Changing a minibinder against a Parabacteroides DUF6057 protein

The target was a DUF6057 family protein from Parabacteroides: MEENPLNKAALDYTIGTLLLSKDLPAIKTFVERFSGTEVLPALPEPLQQAVISYAEHDPEYCRKYGVTDKVLSEFSIFKQRVLGLRHARQNVATGIADYQPTFWYYLILSK

The starting binder was: DSSSEIREAAEFLVDLAKNSPKFRKFIRYAATTPGYEREIRRFRNFWGEYFPSFSSPEDFKRFFRILERLIDN

Here is the predicted structure of the unmutated complex.
């Protein structure tokens, strides 16, 4: 085993806390510093979802940091659904319940 | 050196807590708000497979209290 298990736990706590905080500027700094290193060789899906949240108008930036085309496409669908629900004056939480596992749901609906 | 990067990443939150009022506000909120355990449990339920070290919401809340002490000195 090359790495200390406590180092892995600290990394999990670090990334988990960043996501829970919804601090997109801090997440951006972390991703830019550690992407491609042993710390962050690939972005787990919730972190990909956070990247596109702070860089939604820059898909080439998102791809550079490992956001997949699948996640980019899903975000477009998500945004259109939320916009449509708001225009129709429908309950957003109910209308996007299938997105509950995503960082996007957490970002919009939790406080 | 990968060892240095791992230490830097583990210390990222400590540095953030020292330098960001918004992050300090979040940590105080998370550490002290009754019922915040619900968000920690959601995190484990939906994202725990990506972060397997998150086995206990109580340990995670204890972690937030440790961070809070660093910012309250």

All structures and outcomes here came from computational predictions of the interface, not from measurement.

The first step made the binder changes F46Y and F54M. F46, in helix 3, lay against target Q100 and P101, and loop residue F54 against target D12, Y13 and G16. Honestly, the prediction looked like a wash, and the starting design remained the incumbent, the best so far. Both replacements kept those contacts, and Y46 added a hydrogen bond to Q100 without evident benefit.

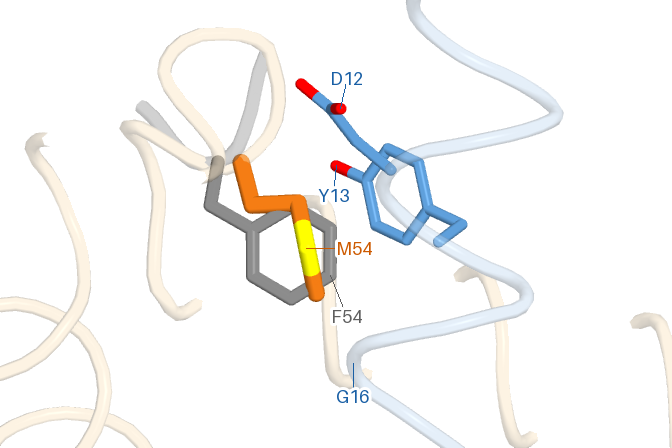
F54M by target D12, Y13 and G16, with the old side chain gray, the new orange and target residues blue. These views use one predicted model apiece and draw its polar contacts as dashes; some don't hold up in repeat predictions, and the text doesn't count them.

Next came E8Y and A10E in helix 1. E8 formed a salt bridge with target R33 and touched F34, while A10 grazed target A10, L11 and T14. Once both were introduced, predicted binding stayed about level, and neither was kept. Neither new residue held a steady contact, suggesting that the bridge was dispensable here.

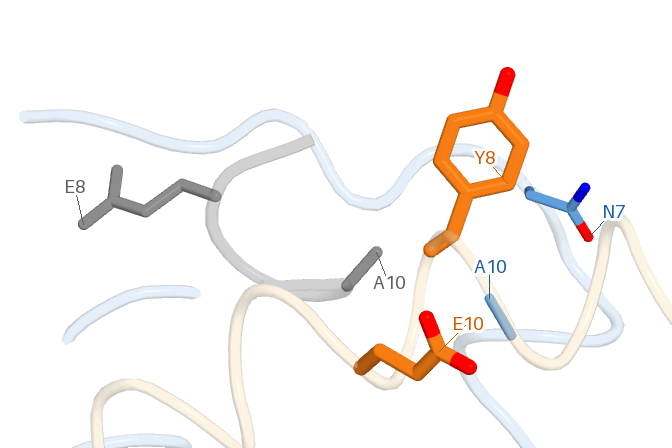
E8Y and A10E near target N7 and A10, with the old binder laid onto the new pose.

Step three tried F26W in helix 2 and F60W in helix 4. F26 touched target L20 and S21, and F60 target G16 and L20. The computed verdict was a probably neutral pair, so the incumbent stayed. Both tryptophans also reached target T17, and W60 reached Y13. This surface apparently accepted larger rings without rewarding them.

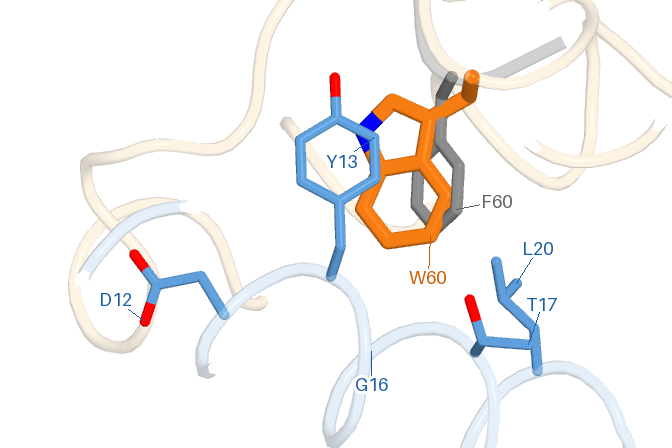
F60W among target Y13, G16, T17 and L20.

Step four combined E5D in helix 1 with F23H in helix 2. E5 rested on target T37, and F23 on target T17 and S21. For predicted binding, the pair was very harmful and was dropped. D5 gained a salt bridge to target R33, while H23 traded its packing for a hydrogen bond to target D23, perhaps a poor substitute for hydrophobic contact.

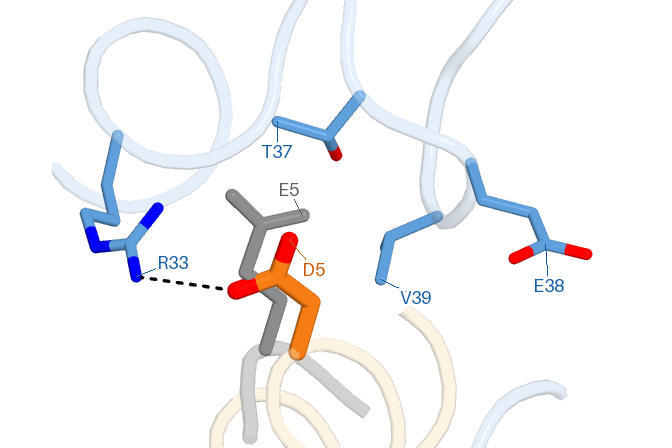
E5D beside target R33 and T37.

Step five paired E5D with R42Y in helix 3, where the arginine only brushed target Q100, Y105 and Y106. Of the incumbent and the variant, the better predicted binder was the variant, and both changes were carried forward. D5 bridged to target R33 while retaining T37. Y42 lay against target Q100 and Y106 and hydrogen-bonded to the backbone of Q100 and T102. A rigid ring with a polar tip plausibly suited that loop, although its effect was not isolated.

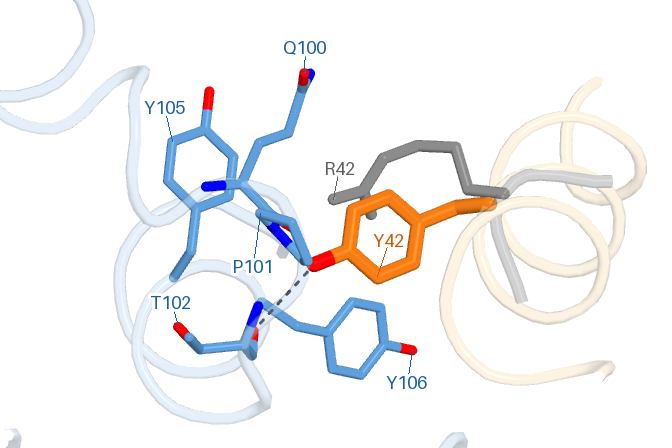
R42Y beside target Q100, T102 and Y106.

Step six put F60E and F63A into helix 4. Both rings touched target Y13, and F60 also covered G16 and L20. Honestly, the modelled mutant looked like a long stride backward and was discarded. Both replacements touched only Y13. A carboxylate was probably a poor cover for the nonpolar patch at target G16 and L20.

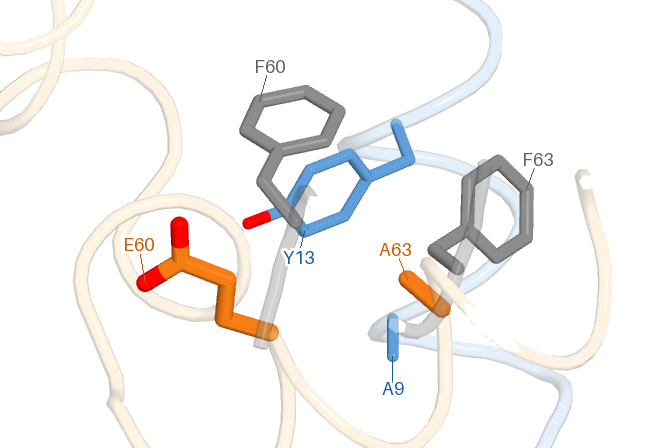
F60E and F63A near target A9 and Y13, with the old binder laid onto the new pose.

Step seven made F51R and L67V. Loop residue F51 nestled among target D12, I15, L19 and P44, whereas L67 in helix 4 had no stable contact. Once these were introduced, the predicted interaction weakened sharply, and the incumbent stood. Neither replacement engaged the target, and binder Y42 lost its hydrogen bonds. The largely hydrophobic site likely disfavored arginine's charge.

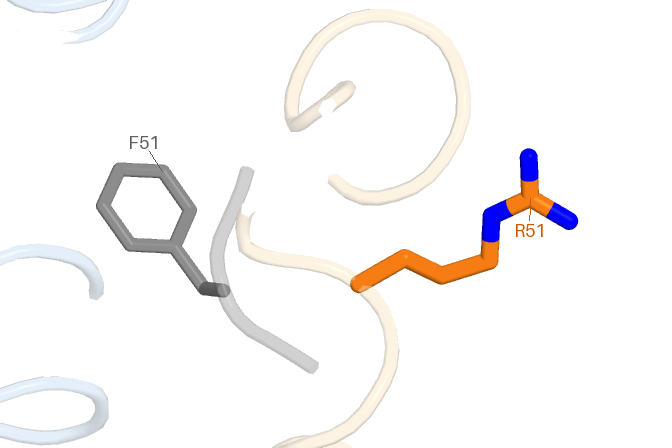
F51R, with the old binder laid onto the new pose.

Step eight tested F12A and F54L. F12, in helix 1, sat against target L18, T29 and F30, and F54 against target D12 and Y13. The prediction indicated a probably much worse binder, which was set aside. L54 kept its contacts, but A12 merely skimmed target L6 and T14, making lost bulk at position 12 the likelier cause.

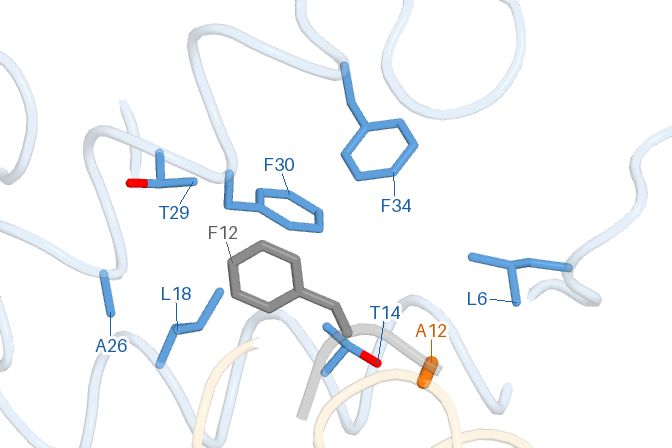
F12A near target L18, T29 and F30.

Step nine brought E8M and F23Y, replacing the partners of target R33 and F34 and of target T17 and S21, respectively. For binding, this was predicted to be very damaging, and the incumbent held. M8 only grazed target N7, and binder D5 also lost its bridge. Y23 left target T17 and hydrogen-bonded to D23, so either site could have contributed.

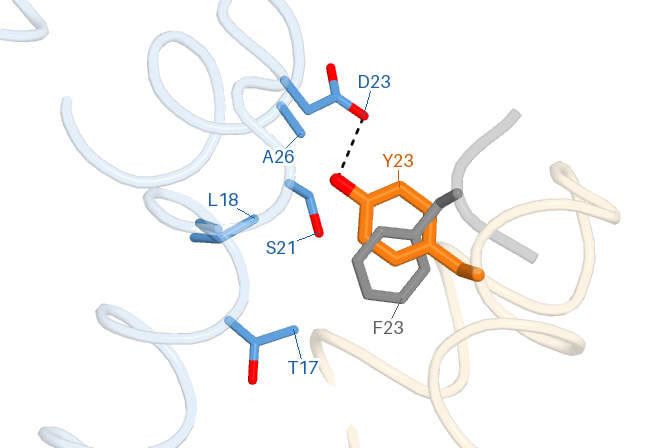
F23Y near target T17, S21 and D23.

Step ten made F12Y and F51M, at the rings facing target L18, T29 and F30 and target D12, I15, L19 and P44. Of the two designs, the better predicted binder was the incumbent, by far. Y12 kept its packing and hydrogen-bonded to the backbone of target A26. M51 lost L19 and P44, perhaps because a slender chain could not span the site.

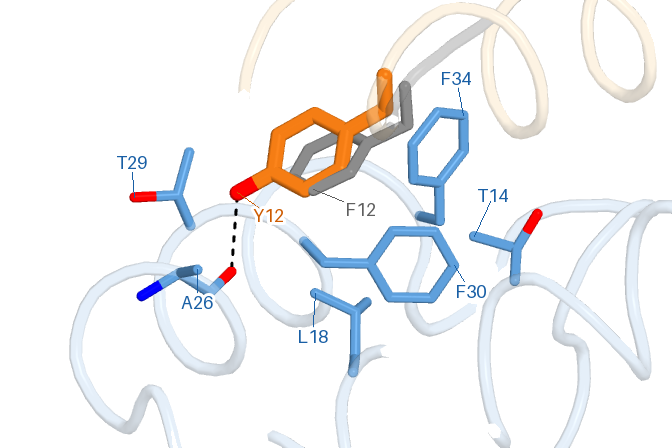
F12Y among target L18, A26, T29 and F30.

Step eleven tried E8Q, at the bridge to target R33, with Y36V in helix 3, where tyrosine lightly touched target L20 and Y106. Honestly, the prediction looked like a setback, and neither change was kept. Q8 retained only target F34, and V36 made no lasting contact. Binder D5 also let go of R33, so lost charge pairing may have mattered.

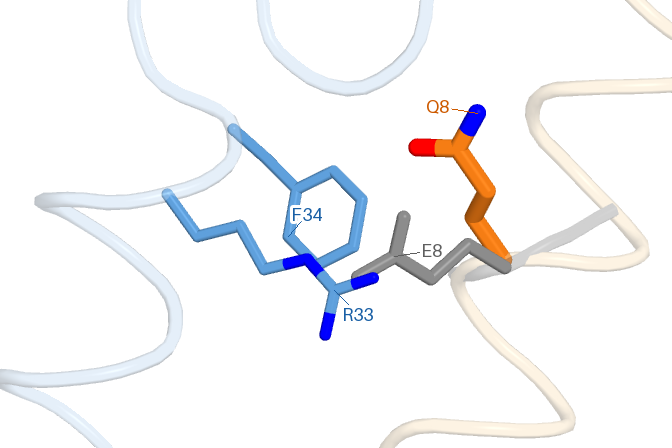
E8Q beside target R33 and F34.

Step twelve combined F26S and F63I. F26 covered target L20 and S21, and F63 met target Y13. Once both were introduced, modelled binding fell steeply, leaving the incumbent in place. I63 still reached Y13, but S26 had no steady partner and binder F23 slipped off S21. Serine was probably too small and polar for this patch.

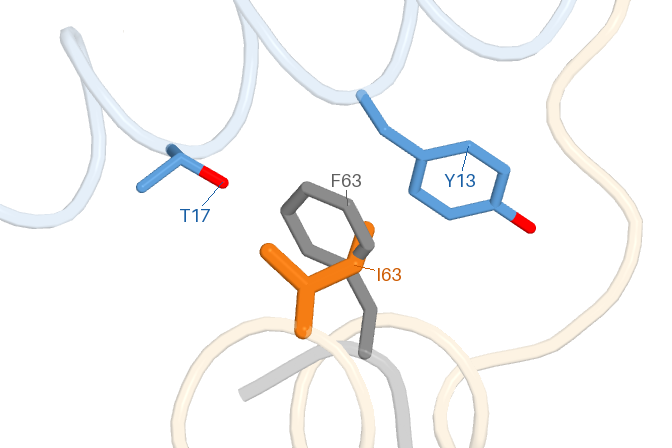
F63I beside target Y13 and T17.

Step thirteen made F12L, opposite target L18, T29 and F30, and W47F in helix 3. W47 touched target L19, P46, F103 and Y106 and hydrogen-bonded to the P101 backbone. The pair was computed to be probably neutral and was not adopted. L12 shifted to target T14 and F34, and F47 lay on target P46, P101 and T102. Fresh packing may have offset the losses.

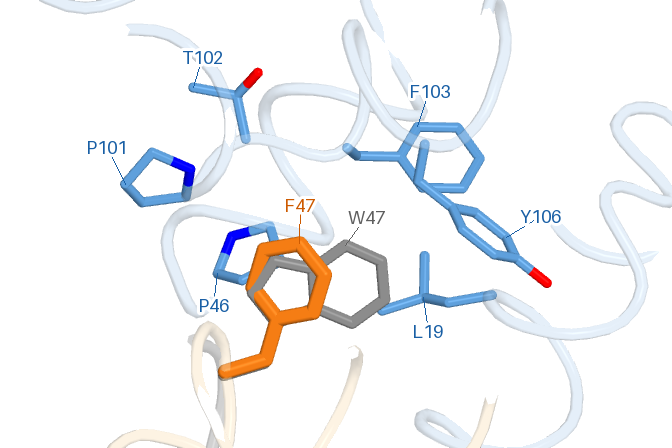
W47F among target P46, P101, T102 and F103.

Step fourteen tested E8A and A9G in helix 1. E8 paired with target R33, and binder A9 fitted against target F34 and V39. For predicted binding, the pair was harmful and was rejected. A8 kept only F34, G9 scarcely reached the target, and the bridges to R33 vanished. Glycine may also have loosened the helix.

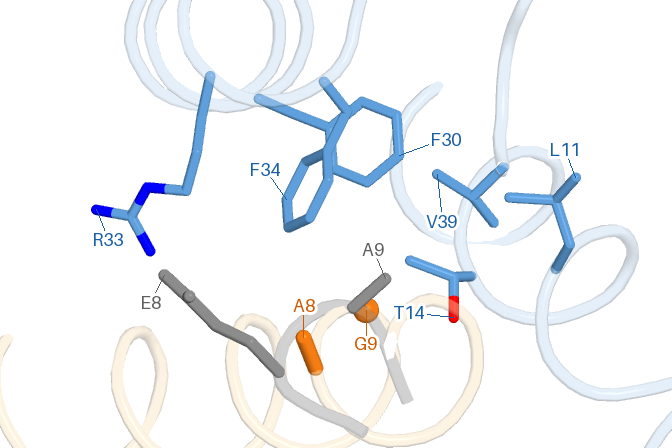
A9G and E8A near target R33, F34 and V39.

Step fifteen tried F43Y and S53T. F43, in helix 3, covered target G16 and L20, while loop residue S53 touched target A9 and hydrogen-bonded to D12 through backbone and side chain. Between variant and incumbent, predicted binding favored the incumbent. Y43 moved to target Y106, which binder Y42 lost along with its hydrogen bonds, and T53 gave up the backbone bond. Either disturbance could explain the decline.

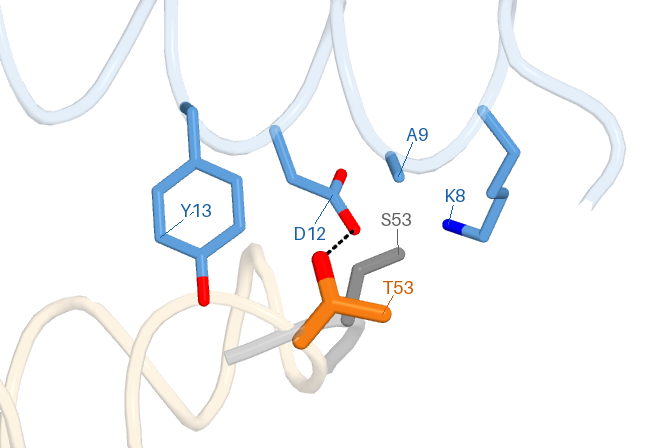
S53T near target A9, D12 and Y13.

Step sixteen made D5Q and S53G. D5 engaged target R33 and T37, and S53 target A9 and D12. Honestly, the modelled mutant looked like an improvement, and it became the incumbent. Q5 kept only T37 and G53 only the backbone bond to D12, but binder S55 gained hydrogen bonds to target Y13. Glycine's flexibility may have let the loop settle, though neither change was tested alone.

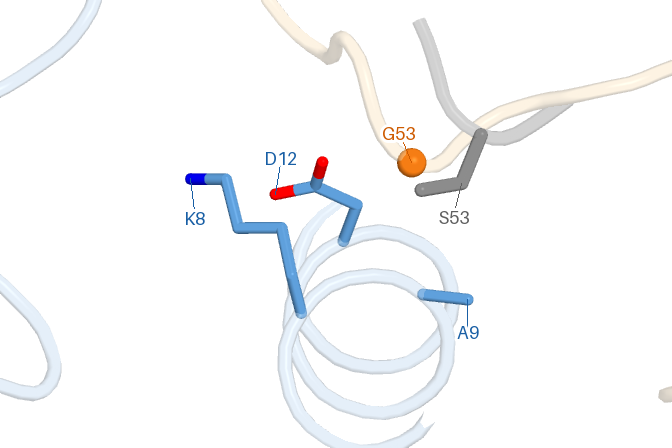
S53G near target K8, A9 and D12.

Step seventeen combined Y42L and F60E. Y42 held target Q100, T102 and Y106, and F60 covered target Y13, G16 and L20. Once these were introduced, the predicted interaction weakened greatly, and both were discarded. L42 made no steady contact, E60 kept only Y13, and binder S55 lost its bonds. Both missing rings plausibly contributed.

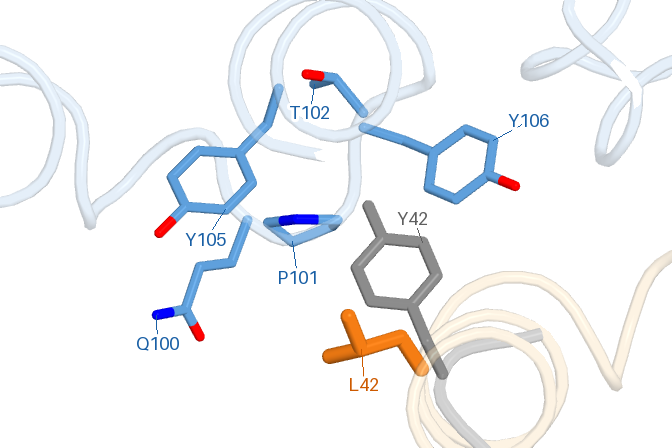
Y42L near target Q100, T102 and Y106.

Step eighteen made F23V, at the contact with target S21, and Y42H, at the contact with target Q100, T102 and Y106. The computed verdict was a probably far poorer binder, so the incumbent stayed. V23 touched target D23 instead, and H42 only brushed Q100. The shorter side chains seemingly could not reach their former partners well.

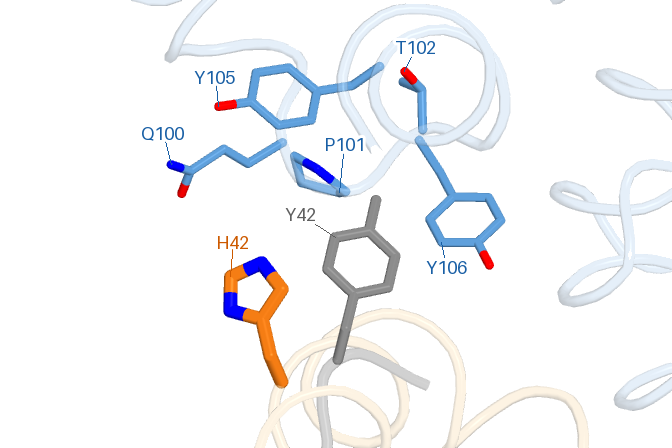
Y42H near target Q100, T102 and Y106.

Step nineteen tested F43T and P52Y. F43 lay over target G16 and L20, and loop residue P52 against target K8. For binding, the pair was predicted to be severely harmful. T43 kept only L20, while Y52 left K8 and made a backbone hydrogen bond to target D12. Reduced packing or a loop no longer constrained by proline may have been responsible.

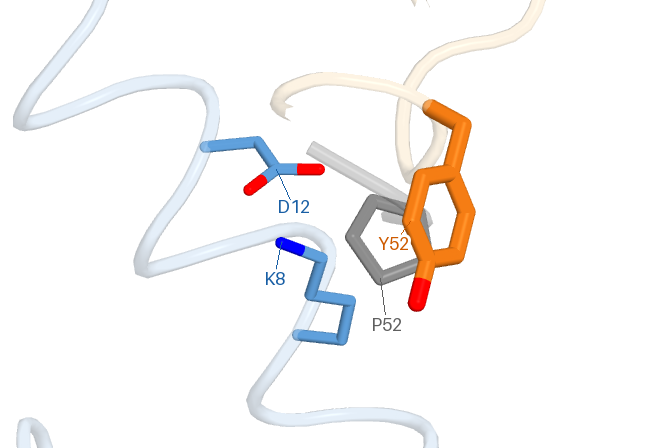
P52Y beside target K8 and D12.

The best design overall came from step sixteen, carried E5Q, R42Y and S53G, and was predicted to bind far better than the start, with a confidently modelled interface: DSSSQIREAAEFLVDLAKNSPKFRKFIRYAATTPGYEREIRYFRNFWGEYFPGFSSPEDFKRFFRILERLIDN

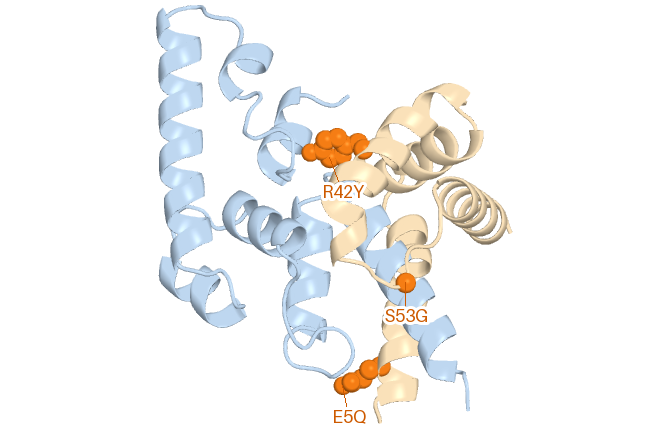
The final complex, with the target pale blue, the binder pale orange and side chains that differ from the start as orange spheres.

The predictions favored hydrophobic cover for the target helix running through Y13, G16, L19, L20 and S21, supplied by binder phenylalanines 23, 26, 43, 51 and 60. Tryptophan was tolerated at 26 and 60. Binder positions 12 and 47 suited bulky nonpolar side chains, with leucine and phenylalanine accepted together. The gains came with Y42, which combined packing with hydrogen bonds to the target backbone, and G53, in the loop facing target D12 and Y13, each alongside a change at position 5.

The predictions disfavored charge at binder positions 51 and 60, small residues at 12, 26 and 43, and every replacement tried for F23 or Y42, although paired changes left individual blame uncertain. Glutamate was the safer choice at position 8, without being essential. A new hydrogen bond generally did not rescue a design that had given up hydrophobic packing.